Researcher: The target is Exosporium protein C from Bacillaceae: MIASLSSNIPRTVLVGHQQAFNVCAVTSGDPDLPSRVVVTLEKPSQKDDFDLYINVGGEFIPIVFNDIGIFIFEEPVLNSCILSFITFNKAGKYLFNLDLVSDEGNIPLANLPIQVKAV

The starting nanobody, numbered sequentially along its chain, is: EVQLVESGGGLVQPGRSLTLSCAASGFTHQPLGYGWYRQAPGKQRELVAAIVKEVTTYADSVKGRFTISRDNAKNSIYLQMNSLRPEDTALYYCAAYAVRGSRLVRYWGQGTQVTVSS

The two are predicted to dock like this:
């Protein structure tokens, strides 16, 4: 299986400014093997230092990381993009690790590290 | 069947060290992350230390004294506890986070008691 993740989030964003961006997943397309995006925040203590929302069917859904900094999209992703919005409330460096994982395993099919500096 | 089995708890004097171990088995695929939690009588269970993609984090109350580590070959997670204090007395739990179907599932061990007293 060939898989990729990409995003257009800028490397530097302004604190307090709502930044729109996309996360896109492309797979070789086995429709019987759903894949999901798992997001890991490297420093879980930062989970309350930003507000992150995704747009699903026109509805904004807040993304809440658990106490070890993990969030999983409950809807499978196949050759699609997720429109996202983030506002940082604290300056600093933030590292998000995105993994595309199959339902059959925790081994990533694709990985995308995203580093954002909020100023 | 997924199992997390903690060991290494016991009664120790203040200032001493103790190593907790957690043996993980039954996972089809390696968990995304692990944590050590503790619960003292009358208190809520709290995260003590976590390891996710080799990145470690610690509660402020244990930072500099406790170290989480993992041994992938043995499917084991450890908590090295140094300079133990009476307030570290608690039931310590190992936790693992893994993807099952469409959900992130947290698995718990049974807990191991650590008692720090004179």
């Amino acid at each position: 299986m060939i898989a990729s993740l990409s995003s257009n989030i800028p490397r530097t964003v302004l604190v307090g400014h709502q930044q729109a961006f996309n996360v896109c997943a492309v797979t070789s397309g086995d429709p019987d093997l759903p894949s999901r995006v798992v997001v890991t925040l490297e420093k879980p203590s930062q989970k309350d230092d930003f507000d992150l929302y995704i747009n699903v069917g026109g509805e904004f859904i807040p993304i809440v990381f658990n106490d070890i900094g993990i969030f999983i999209f409950e809807e499978p992703v196949l050759n699609s993009c997720i429109l996202s919005f983030i506002t940082f409330n604290k300056a600093g460096k933030y590292l998000f690790n995105l993994d595309l994982v199959s339902d059959e395993g925790n081994i990533p099919l694709a990985n995308l590290p995203i580093q954002v500096k909020a100023v | 069947e997924v199992q997390l089995v903690e060991s290494g708890g016991g009664l120790v004097q203040p200032g001493r060290s103790l190593t907790l171990s957690c043996a993980a088995s039954g996972f089809t695929h390696q968990p995304l992350g692990y944590g050590w939690y503790r619960q003292a009588p009358g208190k809520q269970r709290e995260l003590v230390a976590a390891i996710v993609k080799e990145v470690t984090t610690y509660a402020d109350s244990v930072k500099g004294r406790f170290t989480i580590s993992r041994d992938n070959a043995k499917n084991s997670i450890y908590l090295q506890m140094n300079s133990l204090r009476p307030e570290d007395t608690a039931l310590y739990y190992c936790a693992a986070y893994a993807v099952r179907g469409s959900r992130l599932v947290r698995y718990w061990g049974q807990g191991t008691q650590v008692t720090v007293s004179s």

Modeller: Every structure and outcome here is a computed prediction, with none measured in a laboratory.

Researcher: In the first round, is binding gained or reduced with H29Y+L104Y?

Modeller: Reduced, by prediction, so the starting design remains the incumbent. Binder His29 hydrogen-bonds to the backbone of target Glu104 and rests against it and Gly105, while binder Leu104 meets target Ile70. The double tyrosine variant cannot be placed reliably, so neither mutation can be singled out.

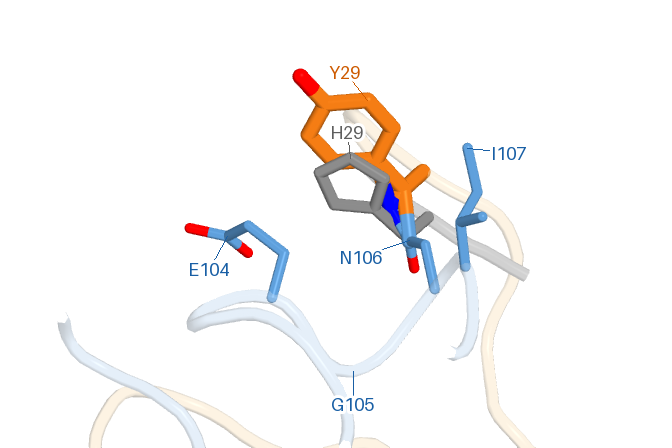
H29Y near target Glu104, Gly105 and Asn106, with the old side chain gray, the new one orange and target residues blue. Dashes in these pictures mark polar contacts in a single prediction; the discussion ignores those that don't recur across predictions.

Researcher: Would T57N+Y97T strengthen how the binder grips the target?

Modeller: Yes, predicted binding strengthens greatly, and both mutations carry forward. In CDR2, Asn57 keeps threonine's contact with target Pro44 and adds a hydrogen bond to the target's Glu42 backbone. In CDR3, Tyr97 bonds to target Asp67 and leans on Ile68, whereas Thr97 only grazes that area. Binder Leu104 also gains target Phe71. The new bond, reduced bulk or both may explain the gain.

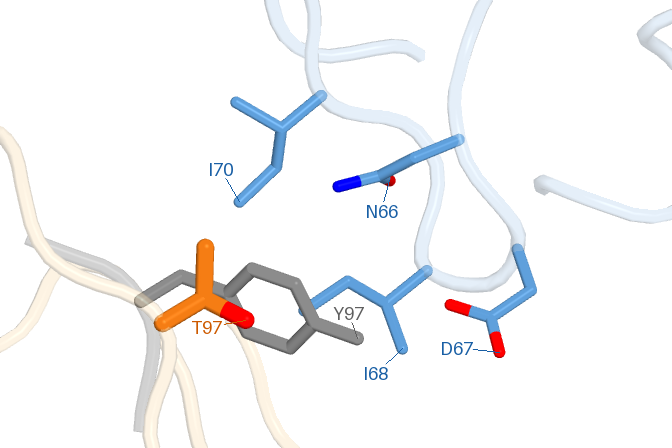
Y97T beside target Asn66, Asp67, Ile68 and Ile70.

Researcher: Would one anticipate S102V+R106K to bind less well than the incumbent?

Modeller: Yes, weaker binding is anticipated. CDR3's Ser102 lies against target Arg36 and Glu74, but valine retains only Arg36. Binder Lys106 preserves arginine's salt bridge to target Asp67. A branched, nonpolar group may sit poorly beside two charged residues, though the lysine could also contribute.

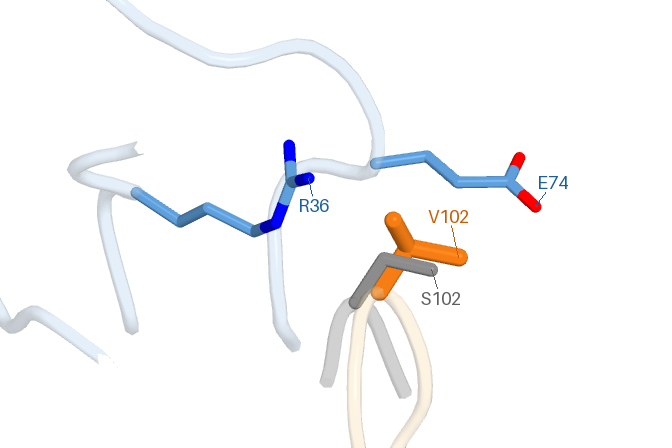
S102V beside target Arg36 and Glu74.

Researcher: Is binding gained or reduced with V52I?

Modeller: Sharply reduced in the prediction. Either side chain at this CDR2 position touches target Thr40, Ile68 and Ile70, and the variant even adds contacts elsewhere, so the contacts don't explain the loss. Perhaps valine already fills the space and another carbon crowds it.

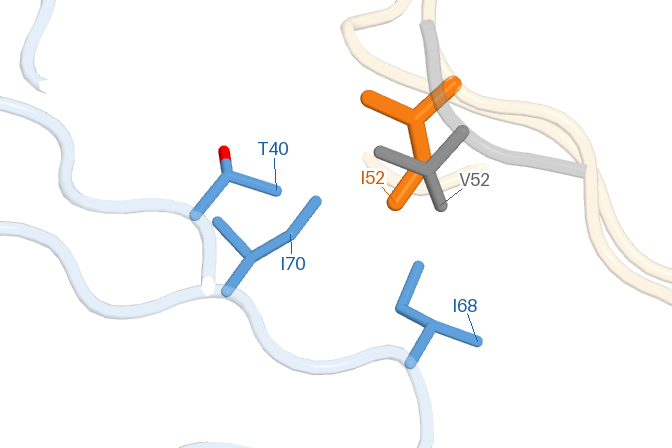
V52I among target Thr40, Ile68 and Ile70.

Researcher: Would G33K strengthen the grip?

Modeller: No, the modelled grip is far weaker. Gly33 in CDR1 just brushes target Ile68, and the lysine variant has no dependable placement. A long, charged side chain is probably hard to accommodate beside that hydrophobic residue.

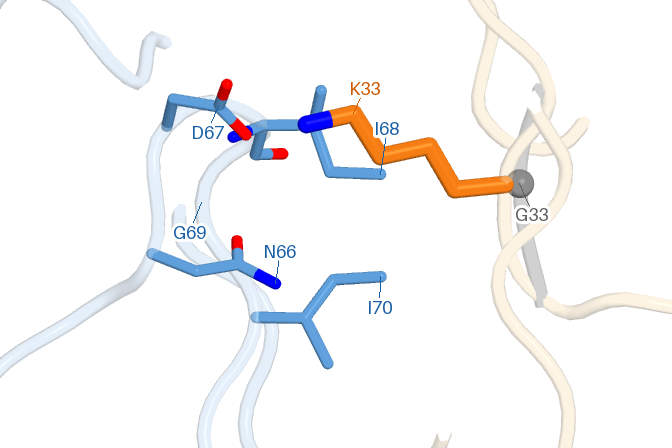
G33K laid onto the incumbent's pose, near target Asp67, Ile68 and Ile70.

Researcher: Should we expect Q30N+N57V to bind less well than the incumbent?

Modeller: Yes, much weaker binding is expected. The backbone of CDR1's Gln30 bonds to target Asn106, and binder Asn57 bonds to the target's Glu42 backbone. Valine's side chain cannot hydrogen-bond, a plausible cost, but with two mutations and an uncertain complex the cause stays open.

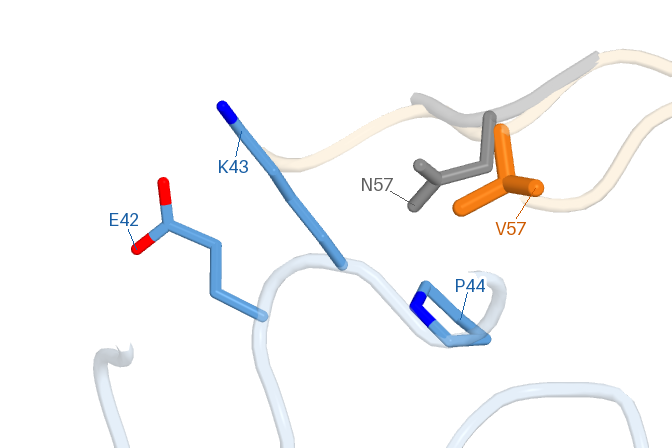
N57V laid onto the incumbent's pose, near target Glu42, Lys43 and Pro44.

Researcher: Does L32Q+S102D gain binding or reduce it?

Modeller: It reduces predicted binding greatly, leaving no trustworthy pose. CDR1's Leu32 normally sits against target Ile70, and glutamine would make that contact more polar. Aspartate at binder position 102 would bring negative charge near target Glu74, albeit also near Arg36. Either change could be responsible.

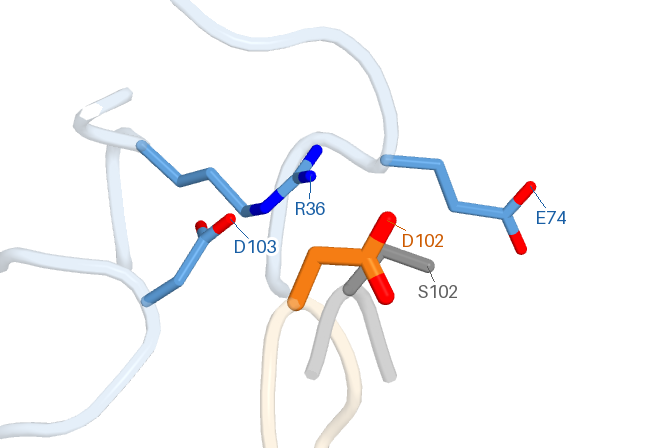
S102D laid onto the incumbent's pose, near target Arg36, Glu74 and Asp103.

Researcher: Would Q30L+S102E tighten the binder's hold?

Modeller: No, the computed hold is much weaker, and the arrangement is again unresolved. Binder Gln30 bonds to target Asn106 through its backbone, which leucine could in principle still do. Replacing binder Ser102 with another acid suggests repulsion from target Glu74, but neither acid appears on its own.

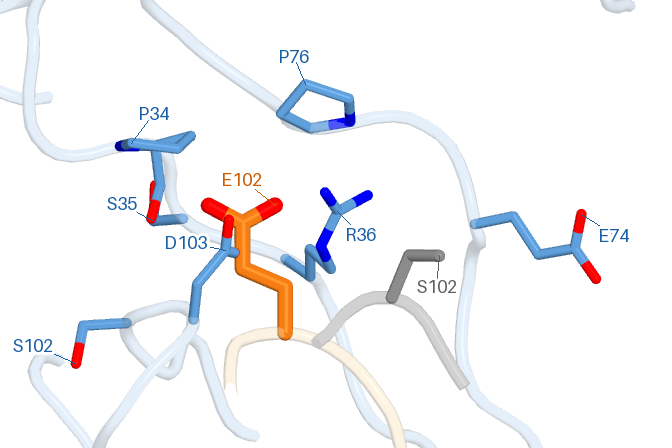
S102E laid onto the incumbent's pose, near target Arg36, Glu74 and Asp103.

Researcher: Would one anticipate weaker binding from V99G than from the incumbent?

Modeller: Yes, far weaker binding is anticipated. Val99 in CDR3 rests on target Ile72, and with glycine no convincing complex emerges. Removing the side chain presumably sacrifices that hydrophobic contact and may also loosen the loop.

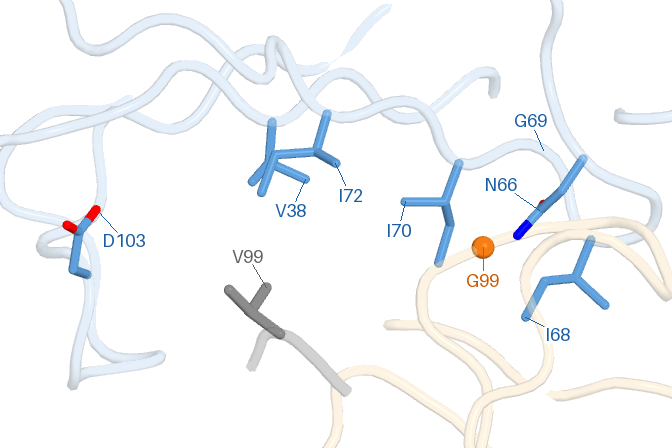
V99G laid onto the incumbent's pose, near target Val38, Ile70 and Ile72.

Researcher: Is binding gained or reduced with S102G?

Modeller: Gained, the prediction says, and this becomes the incumbent. Serine's packing against target Arg36 and Glu74 gives way to light touches, and binder His29 stops packing against target Glu104. However, binder Gly101 gains a backbone-to-backbone hydrogen bond with target Asp103. Glycine's small size and flexibility may let CDR3 settle more comfortably.

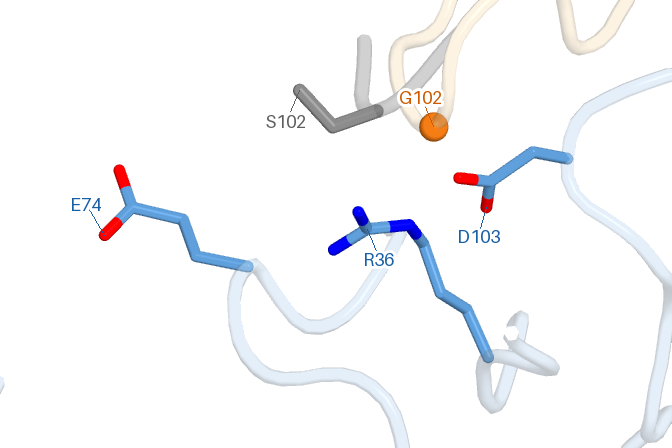
S102G near target Arg36, Glu74 and Asp103.

Researcher: Would V99I+R106E strengthen the grip on the target?

Modeller: Yes, modelled binding strengthens, and both mutations are kept. Binder Ile99 stays on target Ile72, though valine's backbone bond to target Asn106 goes. Binder Glu106 trades arginine's salt bridge with target Asp67 for a hydrogen bond to Asn66.

Binder Thr97 now also bonds to target Asn66 and presses on Ile70. Binder His29 regains its packing, while Gly101 loses its backbone bond. The new bonding around target Asn66 may outweigh the losses, but the credit belongs to the pair.

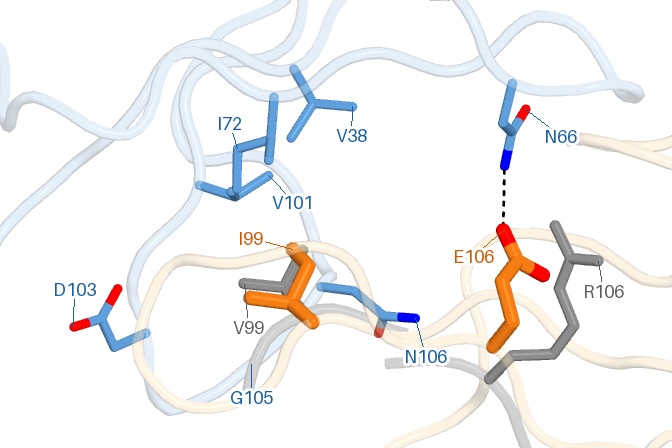
V99I+R106E with target Asn66, Ile72, Asp103 and Asn106.

Researcher: Should we expect G101A to bind less well than the incumbent?

Modeller: No, comparable binding is expected, and the incumbent stays. Gly101 in CDR3 skims target Asp103, whereas alanine makes a backbone hydrogen bond to target Glu104. A methyl group seems tolerated here, but the extra bond brings no evident advantage.

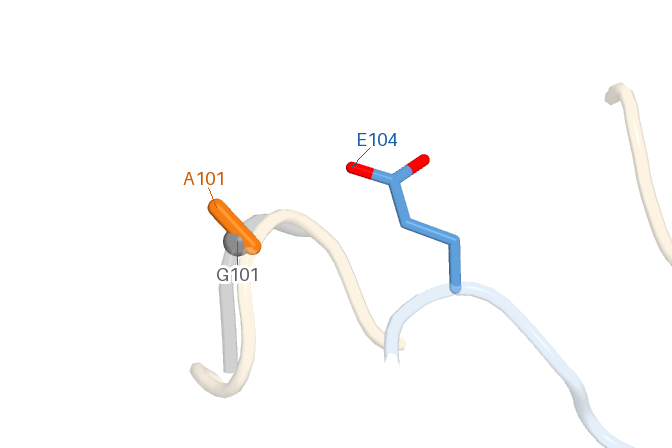
G101A beside target Glu104.

Researcher: Is binding gained or reduced with T97L+R103K?

Modeller: Greatly reduced, as computed. Binder Leu97 contacts target Ile68 and Ile70 but lacks threonine's hydroxyl, and target Asn66 loses its bonds to both binder positions 97 and 106. CDR3's Arg103 forms a salt bridge with target Glu74, while lysine merely grazes target Ile72. Either polar loss could matter.

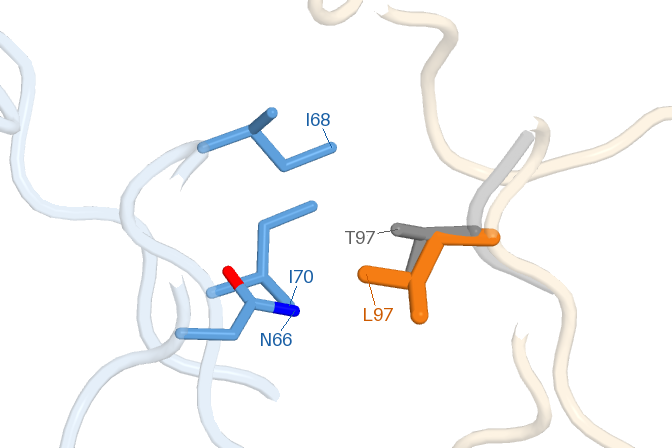
T97L beside target Asn66, Ile68 and Ile70.

Researcher: Would V52I+T97L give a firmer grip?

Modeller: No, the predicted grip is far weaker. Binder Ile52 keeps target Ile68 and Ile70 but loses Thr40. With Leu97 in the binder, both bonds to target Asn66 vanish again, and binder Arg103 loses packing against target Glu74. V52I is already costly alone, so leucine's share is uncertain.

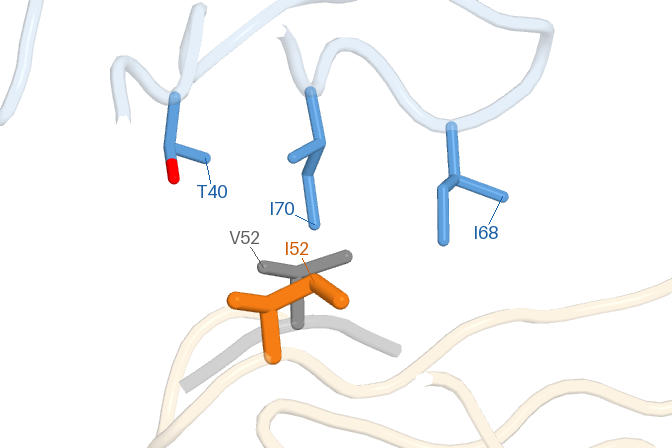
V52I with target Thr40, Ile68 and Ile70.

Researcher: Would one anticipate Q30P+E106D to bind less well than the incumbent?

Modeller: No, similar binding is anticipated, and neither mutation is adopted. Binder Pro30 loses the backbone bond to target Asn106, and the shorter Asp106 on the binder loses the bond to target Asn66. Both keep only faint contact, which suggests these two bonds are dispensable.

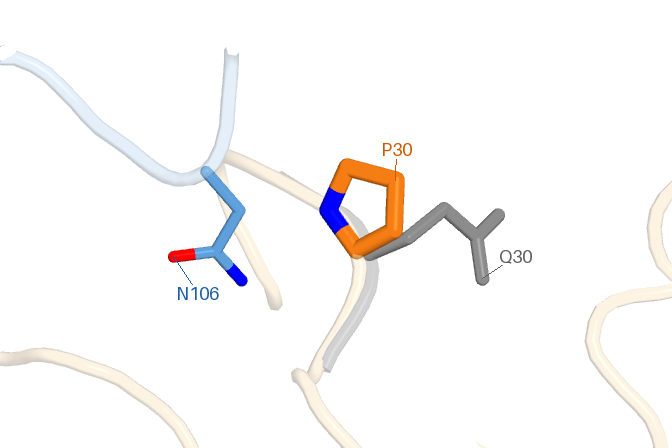
Q30P beside target Asn106.

Researcher: Does H29A gain binding or reduce it?

Modeller: Neither; predicted binding is about unchanged, so His29 stays in the binder. Alanine gives up the bond to target Glu104 and the packing on Glu104 and Gly105, barely reaching that loop. The histidine's contacts apparently contribute little overall.

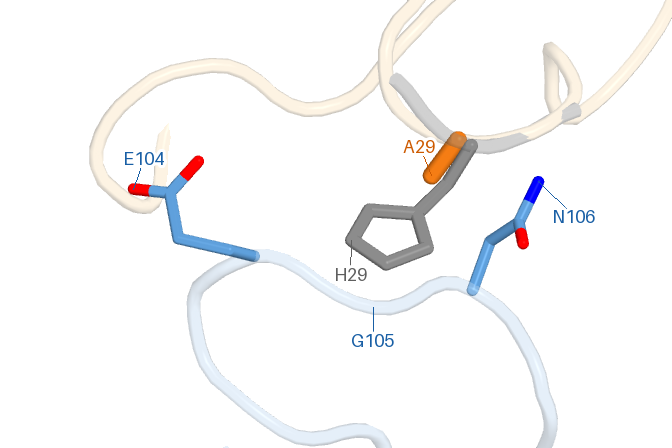
H29A near target Glu104, Gly105 and Asn106.

Researcher: Would L32T+G35L strengthen the binder's hold?

Modeller: No, the modelled hold weakens greatly. In CDR1, Leu32 lies against target Ile70 and Asn106, which threonine scarcely reaches. Binder Gly35 has no steady contact, while leucine there meets target Ile68. Meanwhile, framework Tyr37 loses its bond and packing with target Asp67, and binder Val52 loses target Thr40. Added bulk may displace those neighbours, though shortening Leu32 could matter too.

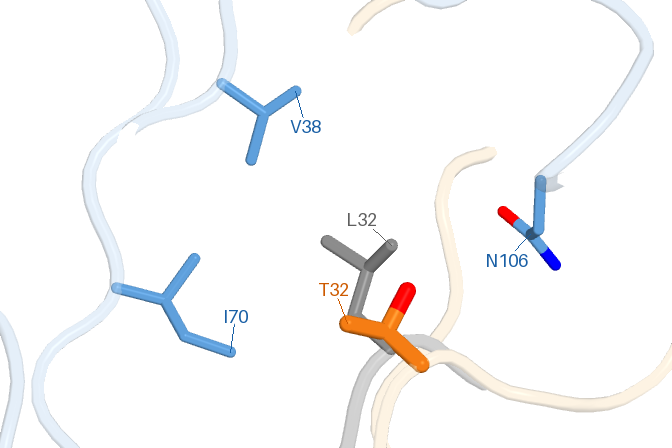
L32T near target Val38, Ile70 and Asn106.

Researcher: Should we expect weaker binding from H29Y+G33A than from the incumbent?

Modeller: Yes, weaker binding is expected. Binder Tyr29 touches target Glu104 without histidine's hydrogen bond, and binder Ala33, like glycine, only brushes target Ile68 and Ile70. Framework Tyr37 and Leu47 both lose target Asp67, suggesting that one or both larger side chains shift how the binder sits.

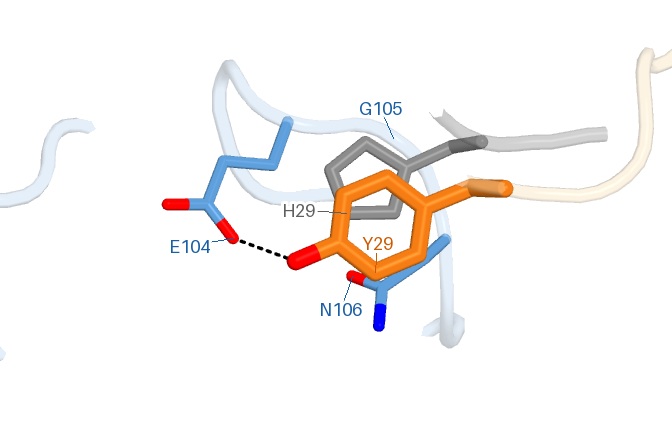
H29Y beside target Glu104, Gly105 and Asn106.

Researcher: Is binding gained or reduced with T97M+G102H?

Modeller: Reduced by a large margin in the prediction. Binder Met97 rests on target Ile68 in place of Ile70, and both bonds to target Asn66 disappear. Binder His102 gains packing on target Arg36, but its neighbours Arg103 and Leu104 lose theirs on target Glu74 and Phe71. Bulk at either position may distort CDR3.

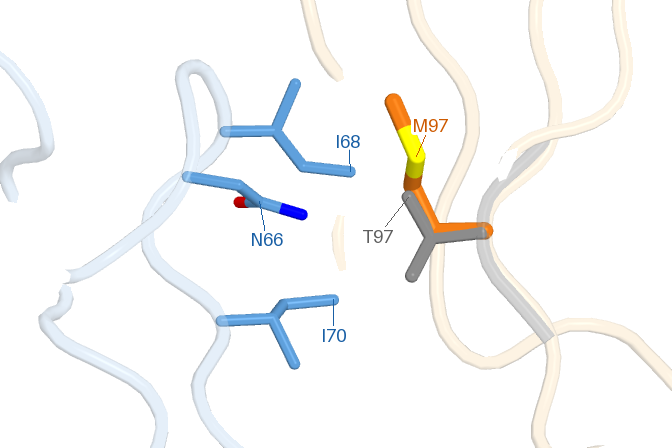
T97M beside target Asn66, Ile68 and Ile70.

Researcher: Which design ranks best overall?

Modeller: The incumbent from round eleven, carrying T57N+Y97T+V99I+S102G+R106E. Its predicted binding is far better than the starting design's, and its interface is modelled with confidence. Its sequence is: EVQLVESGGGLVQPGRSLTLSCAASGFTHQPLGYGWYRQAPGKQRELVAAIVKEVTNYADSVKGRFTISRDNAKNSIYLQMNSLRPEDTALYYCAATAIRGGRLVEYWGQGTQVTVSS

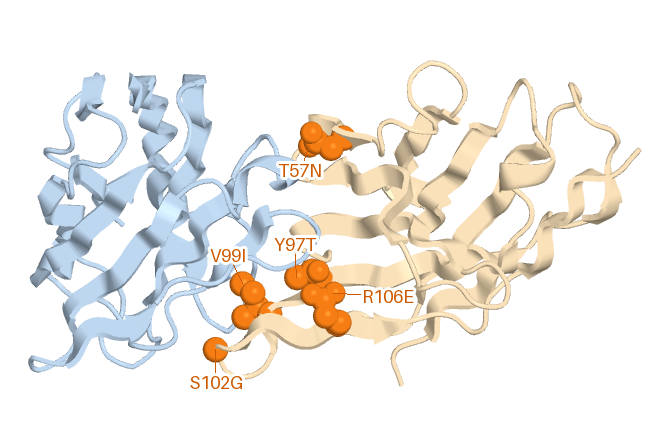
The whole final complex, with the target pale blue, the binder pale orange and side chains that differ from the start as orange spheres.

Researcher: What does this target want from a binder?

Modeller: The predictions favor closely fitted hydrophobic side chains over target Ile68, Ile70, Phe71 and Ile72. The binder supplies Leu32, Leu47, Ala50, Val52, Ile99 and Leu104. Single mutations give the clearest guidance on size: position 52 prefers valine to isoleucine, and position 99 needs a side chain, with valine and isoleucine both serving.

Around that patch, the favored designs make polar contacts: binder Tyr37 with target Asp67, Lys53 with target Asp99, Asn57 with the target's Glu42 backbone, Thr97 with target Asn66, and Arg103 with target Glu74. No round isolates their individual worth. Glycine is favored at binder position 102, while alanine at 29 or 101 is tolerated, as is Pro30 together with Asp106.

The predictions argue against lysine at binder position 33. More tentatively, because the evidence comes from paired mutations, they disfavor bulk at 35 or 97, polar replacements at 32, tyrosine at 29, and acidic or larger residues at 102.